# Mutating a minibinder against a diguanylate cyclase

The target was a diguanylate cyclase from Copranaerobaculum intestinale, possibly just one domain of the full protein. Enzymes of this family make the bacterial messenger cyclic di-GMP.

The binding site combined an exposed β-strand with a largely hydrophobic surface formed by neighbouring strands and a helix. The starting design, a 77-residue minibinder, paired its first strand with the exposed one and rested its second helix on that surface.

Target sequence: MFLMLDIDYFKQYNDLYGHVQGDVCIQKIANLIQKISHEENAISIRYGGEEFLVVKFSKHPFSAEAFAKKLLEAIKKEHIERSDTEQGCVSISAGLWYQKLHSIHHIEQGIKYADEALYEAKNAGRDQIVRSSCFDEMKDMSS

Starting binder: PLAFFLDLDEPPEVIVEAIEQFEQAADEDDEEEQLSAYVAALVARRYLKRHGKGSEPRIDELYKKFQSNIEDLEALA

Backbone model:
């Protein structure tokens, strides 16, 4: 599982509240992502700024969509106030790629597909998860 | 289970230290932990290269070590 996350409208948040409050917001969100990822036996990575990557490898099936939903709901439940959106609180968008990993060489493709799904989540109105339907194209070329 | 957070906004030497701590904490016989460490090293390597920061030799070494160990574990399975 690869889950790419981004804080919705974070530049606007910084423009409204300043960089000090922006850093506090990022730290609160980072702490929630770390806590929930640890509970799910996943690692988390901050990409600099407002973007995060969560990664989980498991030999047992699990609901990657439920994990991603748990993250988005926890961040909304934190209720970090902002006056510039109708929700009145900070939210995140997510791109999810969850497929069987056949080779270590497919990790970069998995990250790429999660990032593309995140872009689609933002374009679809933010505050949502988009799951990639993509898979390893090298396997598909074996016709 | 391996609990890990990597912050790429940190200086390169801090990022290198975090990946080294991942190496020491990750069980060499646990493929899931080695894969997690590998992803962390991979992402750090690409980030530092993209931003022209000078810690790539250490990250590159650890990245290759994790990759080799994962391939060995898969060969035994």
């Amino acid at each position: 599982m690869f889950l790419m996350l981004d804080i919705d409208y974070f530049k606007q948040y910084n423009d409204l509240y300043g960089h000090v409050q922006g850093d506090v917001c990022i730290q609160k969100i980072a702490n929630l992502i770390q806590k929930i990822s640890h509970e799910e036996n996943a690692i988390s990575i901050r990409y600099g700024g407002e973007e995060f990557l969560v990664v989980k490898f498991s030999k047992h099936p699990f609901s990657a969509e439920a994990f991603a939903k748990k993250l988005l709901e926890a961040i909304k439940k934190e209720h970090i106030e902002r006056s510039d959106t109708e929700q009145g609180c900070v939210s995140i968008s997510a791109g999810l790629w969850y497929q069987k990993l056949h080779s270590i060489h497919h990790i970069e493709q998995g990250i790429k597909y999660a990032d593309e799904a995140l872009y689609e989540a933002k374009n679809a109105g933010r505050d949502q998860i988009v799951r990639s339907s993509c898979f390893d194209e090298m396997k598909d070329m074996s016709s | 289970p391996l609990a890990f957070f990597l912050d790429l906004d940190e200086p390169p030497e801090v990022i290198v230290e975090a990946i080294e701590q991942f190496e020491q904490a990750a069980d060499e016989d646990d493929e899931e932990e080695q894969l997690s460490a590998y992803v962390a090293a991979l992402v750090a390597r690409r980030y530092l290269k993209r931003h022209g920061k000078g810690s790539e030799p250490r990250i590159d070494e650890l990245y290759k070590k994790f990759q080799s160990n994962i391939e060995d574990l898969e060969a035994l399975a």

All structures and outcomes here are model predictions, plausible but untested by experiment.

## Asp9 to Ile, Phe22 to Trp, Leu42 to Phe

The first mutant combined Asp9 to Ile, Phe22 to Trp and Leu42 to Phe, and was predicted to bind worse than the start. In the loop after the binder's first strand, Ile9 still touched target Arg46 but could not keep aspartate's salt bridge. The enlarged helix residues held their contacts, Trp22 with target Ile43 and Phe42 with Glu108, and Phe42 added Ile111. No single mutation could be blamed.

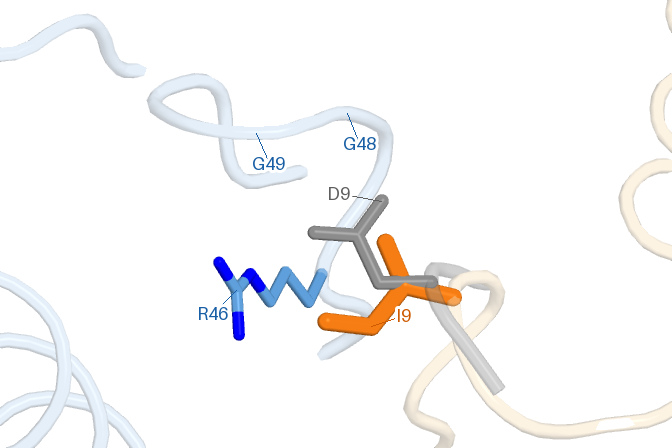
Asp9 to Ile beside target Arg46, Gly48 and Gly49, with the old side chain gray, the new one orange and the target blue. In every panel, a dashed line is a polar contact in that particular model; the description keeps to bonds found in a majority of the models.

## Val43 to Asn

Changing Val43 to Asn greatly reduced predicted binding, and no reliable pose emerged. This valine, in the binder's second helix, had rested on target Ile45 and Tyr47. A polar amide was probably costly to bury there.

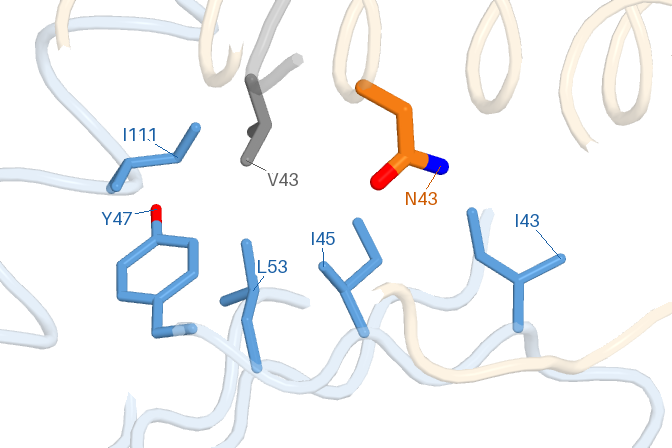
Val43 to Asn, overlaid on the earlier pose near target Ile45 and Tyr47.

## Asp7 to Arg, Leu8 to Phe, Ala40 to Leu

With Asp7 to Arg, Leu8 to Phe and Ala40 to Leu, the design ranked far worse. On the binder's first strand, Arg7 replaced a salt bridge to target Arg46 with a nearby like charge. Phe8 still met target Ile45 and Tyr47 but lost the backbone hydrogen bond to Arg46. In the second helix, Leu40 settled against target Ile43 and Ile45. Repulsion and frayed strand pairing were both plausible causes.

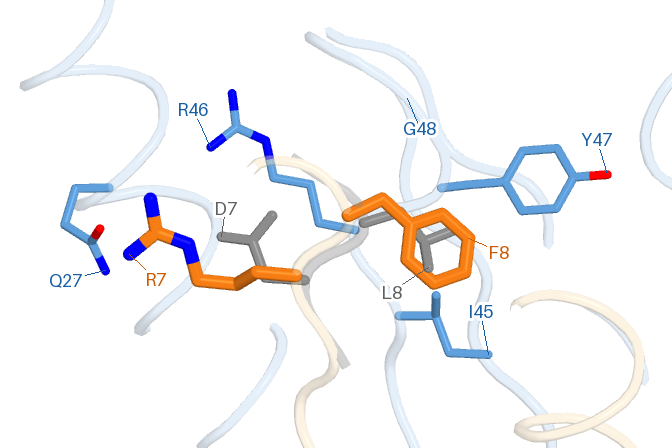
Leu8 to Phe and Asp7 to Arg near target Ile45, Arg46 and Tyr47.

## Leu35 to Met

Leu35 to Met left predicted binding essentially unchanged and was not kept. This second-helix residue stayed on target Phe57 while trading Leu101 for Ile107, apparently an even exchange of hydrophobic contacts.

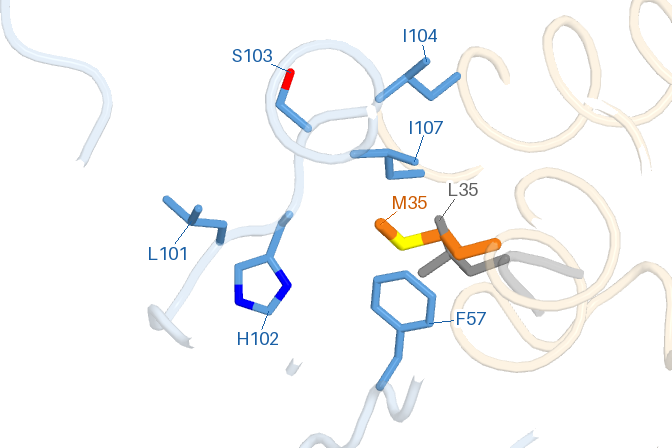
Leu35 to Met among target Phe57, Leu101 and Ile107.

## Pro1 to Glu, Phe5 to Val, Val43 to Ala

Together, Pro1 to Glu, Phe5 to Val and Val43 to Ala were predicted to diminish binding sharply. The binder's N-terminus let go of target Asn41, strand residue Val5 lost target Ser44, and Ala43 no longer reached Ile45. New contacts appeared elsewhere, but evidently did not make up for the changes.

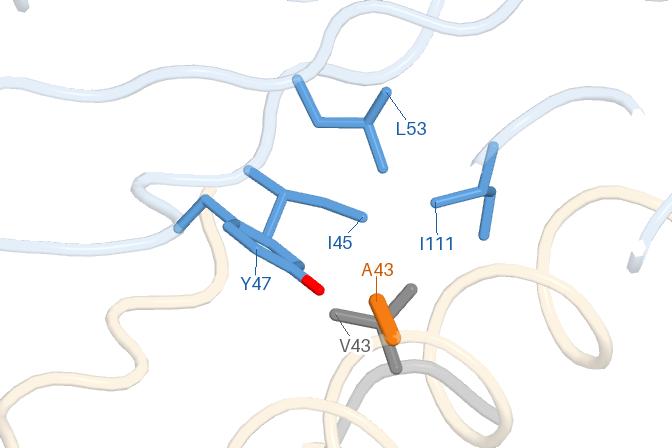
Val43 to Ala facing target Ile45 and Tyr47.

## Leu76 to Phe

The Leu76 to Phe mutant was predicted to bind better and became the best design so far. Leu76, near the binder's C-terminus, had made no lasting contact. Phe76 lay against target Lys59, His60, Pro61, Phe62, Tyr98 and Lys100, and its backbone hydrogen-bonded to Ser58. Binder Leu73 also gained contact with target Leu101, His102 and Ser103. The broad aromatic ring probably anchored a loose tail.

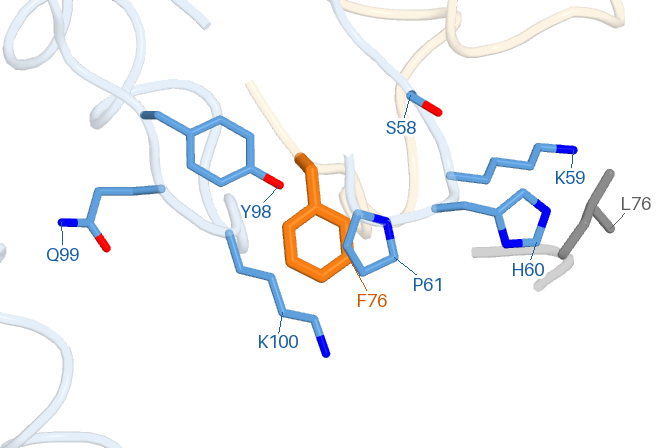
Leu76 to Phe near target Pro61, Tyr98 and Lys100, with the old binder overlaid on the new pose.

## Asp9 to Met, Ala40 to Leu, Gln67 to Glu

Asp9 to Met, Ala40 to Leu and Gln67 to Glu improved predicted binding further, and all three were carried forward. Met9 lay along target Arg46 and Gly48, giving up the salt bridge and a hydrogen bond to Gly49. Leu40 pressed on target Ile43 and Ile45, which alanine had only grazed, while third-helix Glu67 left Ile104. Fuller hydrophobic packing may have helped, though no mutation was tested alone. The salt bridge from position 9 was evidently dispensable in this combination.

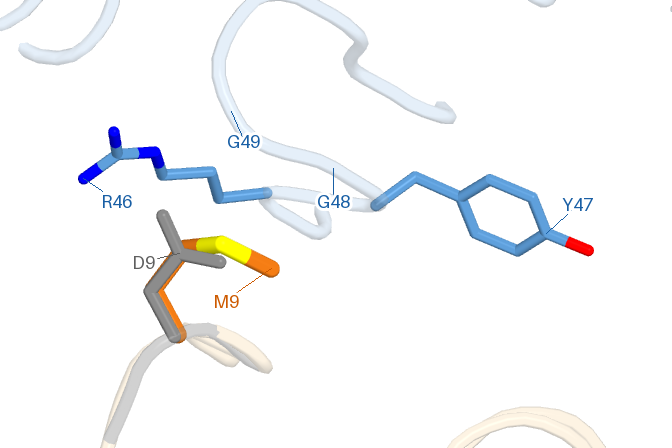
Asp9 to Met beside target Arg46 and Gly48.

## Glu32 to Asp, Tyr38 to Arg, Ala77 to Ser

The predicted effect of Glu32 to Asp, Tyr38 to Arg and Ala77 to Ser was strongly negative, with no trustworthy pose. In the binder's second helix, Glu32 had hydrogen-bonded to the backbone of target Lys59, and Tyr38 had covered Ile104 and Ile107. Terminal Ala77 had nestled against target Phe2, Phe57 and Leu101. A shorter acid might fall short, and arginine suits isoleucines poorly, but these explanations remained guesses.

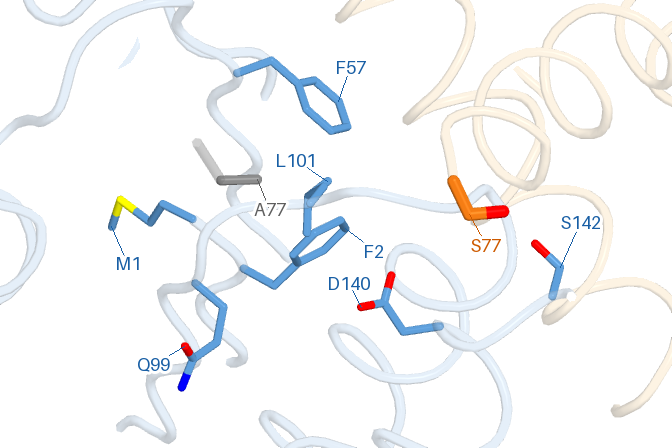
Ala77 to Ser, overlaid on the earlier pose near target Phe2, Phe57 and Leu101.

## Leu2 to Ala, Leu8 to Ala, Leu73 to Phe

A mutant carrying Leu2 to Ala, Leu8 to Ala and Leu73 to Phe, all in binder loops, ranked worse. Position 2 remained marginal, and Phe73 kept leucine's contacts with target Leu101, His102 and Ser103. Ala8 preserved its backbone hydrogen bond but lost the packing on target Ile45 and Tyr47, the likeliest cost.

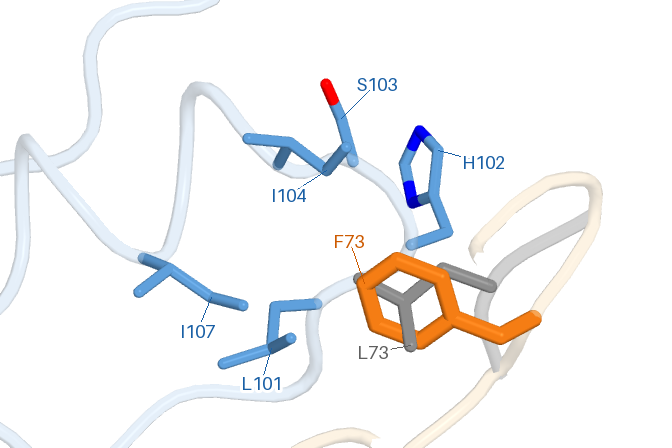
Leu73 to Phe against target Leu101, His102 and Ser103.

## Asp7 to Met

On its own, Asp7 to Met was predicted to diminish binding. Methionine still touched target Arg46 but formed no salt bridge, suggesting that a polar partner suited the arginine better here.

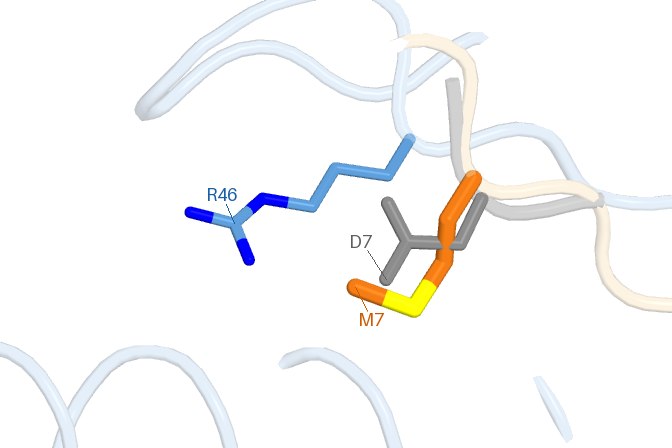
Asp7 to Met next to target Arg46.

## Leu6 to Gln

Leu6 to Gln was predicted to bind much worse. The binder's strand kept its backbone hydrogen bonds to target Ser44 and Arg46, but the side chain no longer packed on Ile45. Strand pairing apparently needed hydrophobic support.

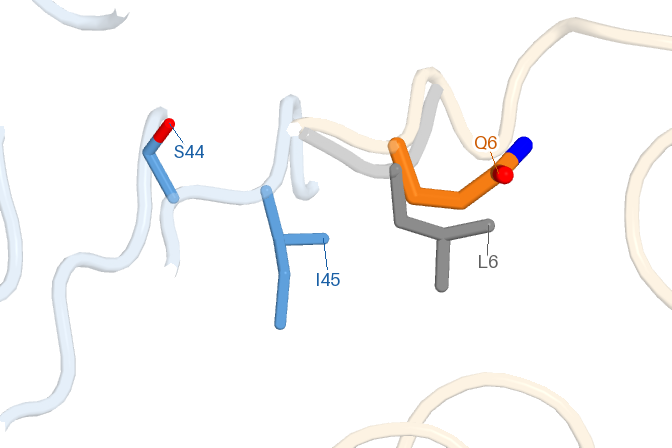
Leu6 to Gln beside target Ser44 and Ile45.

## Ala77 to His

Ala77 to His ranked about the same and was not adopted. The binder's last residue left target Phe2, Phe57 and Leu101 for His60, Pro61, Tyr98 and Lys100, hydrogen-bonding to Tyr98. It also took over Phe76's backbone bond to target Ser58, so the tail seemed to have a comparable alternative arrangement.

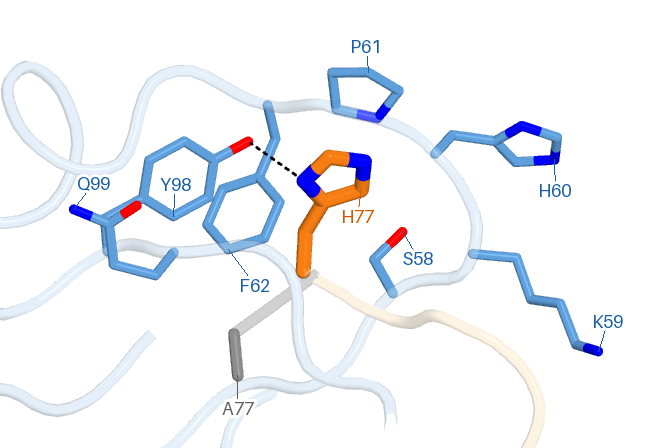
Ala77 to His near target Ser58, Pro61 and Tyr98.

## Leu35 to Val

With Leu35 to Val, predicted binding was reduced. Valine still touched target Phe57, so the contacts offered little explanation. Unlike leucine and methionine, it is short and β-branched, which may have suited the binder's helix less well.

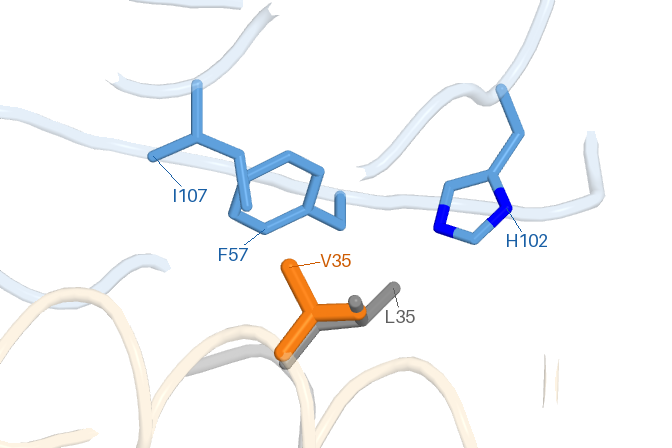
Leu35 to Val beside target Phe57.

## Val39 to Phe, Leu73 to Glu, Ala77 to Leu

Combining Val39 to Phe, Leu73 to Glu and Ala77 to Leu ranked far worse. In the second helix, Phe39 reached more of the target's hydrophobic surface, including Phe2, Leu53 and Ile111, though it may have crowded the site. Meanwhile Glu73 only brushed target His102, and Leu77 lost alanine's packing. Extra contacts at one position did not ensure a better prediction.

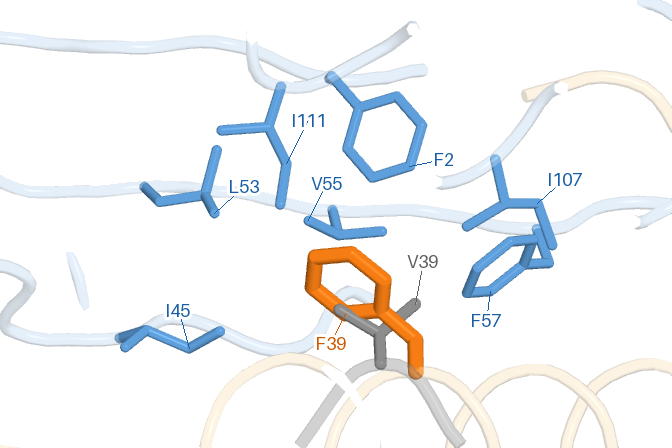
Val39 to Phe among target Phe2, Leu53, Val55, Phe57 and Ile111.

## Phe4 to Ile

Predicted binding was about level after Phe4 to Ile, so phenylalanine stayed. This first-strand position kept its backbone hydrogen bond to target Ser44 and gained contact with Ile43. Its backbone probably mattered more than the choice of hydrophobic side chain.

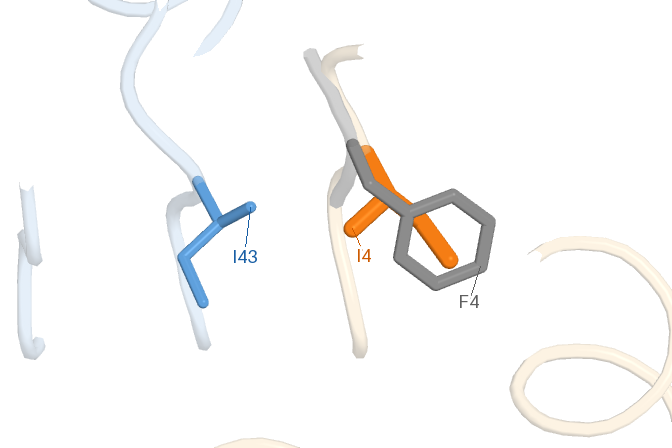
Phe4 to Ile next to target Ile43.

## Phe5 to Tyr, Asp7 to Asn, Ala77 to Gln

Phe5 to Tyr, Asp7 to Asn and Ala77 to Gln had a neutral predicted effect and were not retained. Tyr5 preserved contacts with target Gln34, Ser44 and Arg46. Asn7 stayed against Arg46 without a salt bridge, and Gln77 merely skimmed target His102. Polar asparagine may have replaced aspartate better than methionine did, unless the other mutations masked a cost.

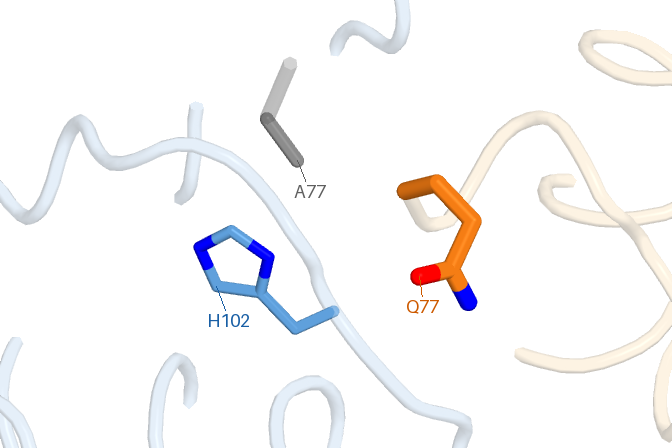
Ala77 to Gln near target His102, with the old binder overlaid on the new pose.

## Leu8 to Asn, Phe76 to Gln, Ala77 to Met

Leu8 to Asn, Phe76 to Gln and Ala77 to Met were predicted to diminish binding greatly. Neither Asn8 nor Gln76 held on to the target, and Met77 scarcely reached its Leu101. Polar replacements had probably released two separate hydrophobic anchors.

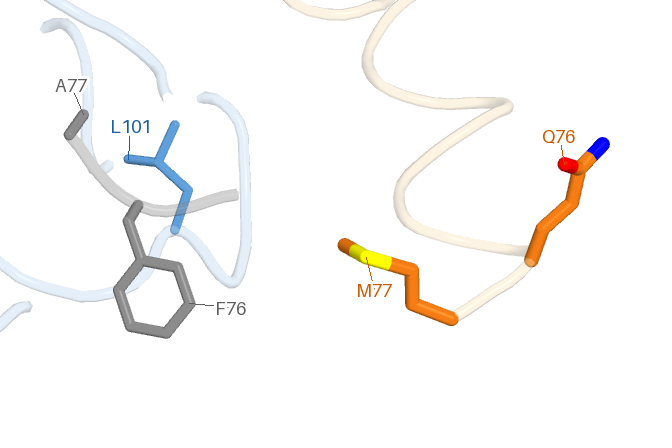
Phe76 to Gln and Ala77 to Met near target Leu101, with the old binder overlaid on the new pose.

## The resulting design

The best design overall carried Asp9 to Met, Ala40 to Leu, Gln67 to Glu and Leu76 to Phe. It ranked better than the start, with a confidently modelled interface.

Final binder: PLAFFLDLMEPPEVIVEAIEQFEQAADEDDEEEQLSAYVLALVARRYLKRHGKGSEPRIDELYKKFESNIEDLEAFA

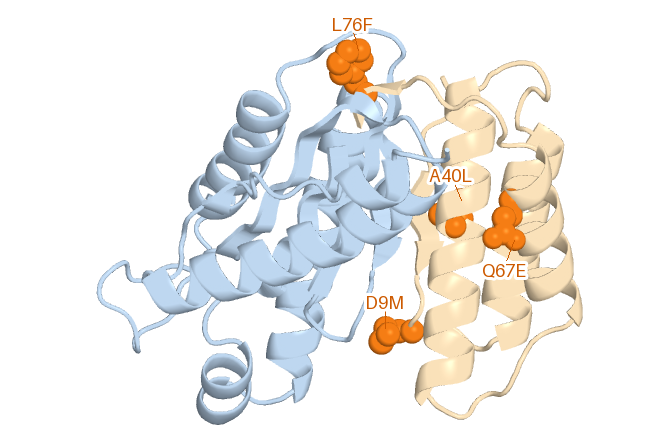
The final complex, with the target pale blue, the binder pale orange and the side chains changed from the start as orange spheres.

## What this target wants

The predictions favored a binder strand paired with target Ser44 and Arg46, backed by hydrophobic side chains around Ile45 and Tyr47. Binder Leu6 and Val43 had the clearest support, with Leu8 and Leu40 implicated only in combinations. Position 7 was best kept acidic, or at least polar, beside target Arg46, and position 35 favored leucine or methionine against Phe57. At the tail, an aromatic residue at position 76 was favored against target Pro61 and Tyr98, while positions 4 and 77 allowed some variation.

The models argued against polar residues at positions 6 and 43 and valine at 35. More tentatively, they disfavored a positive charge beside target Arg46, and small or polar replacements for binder Leu8.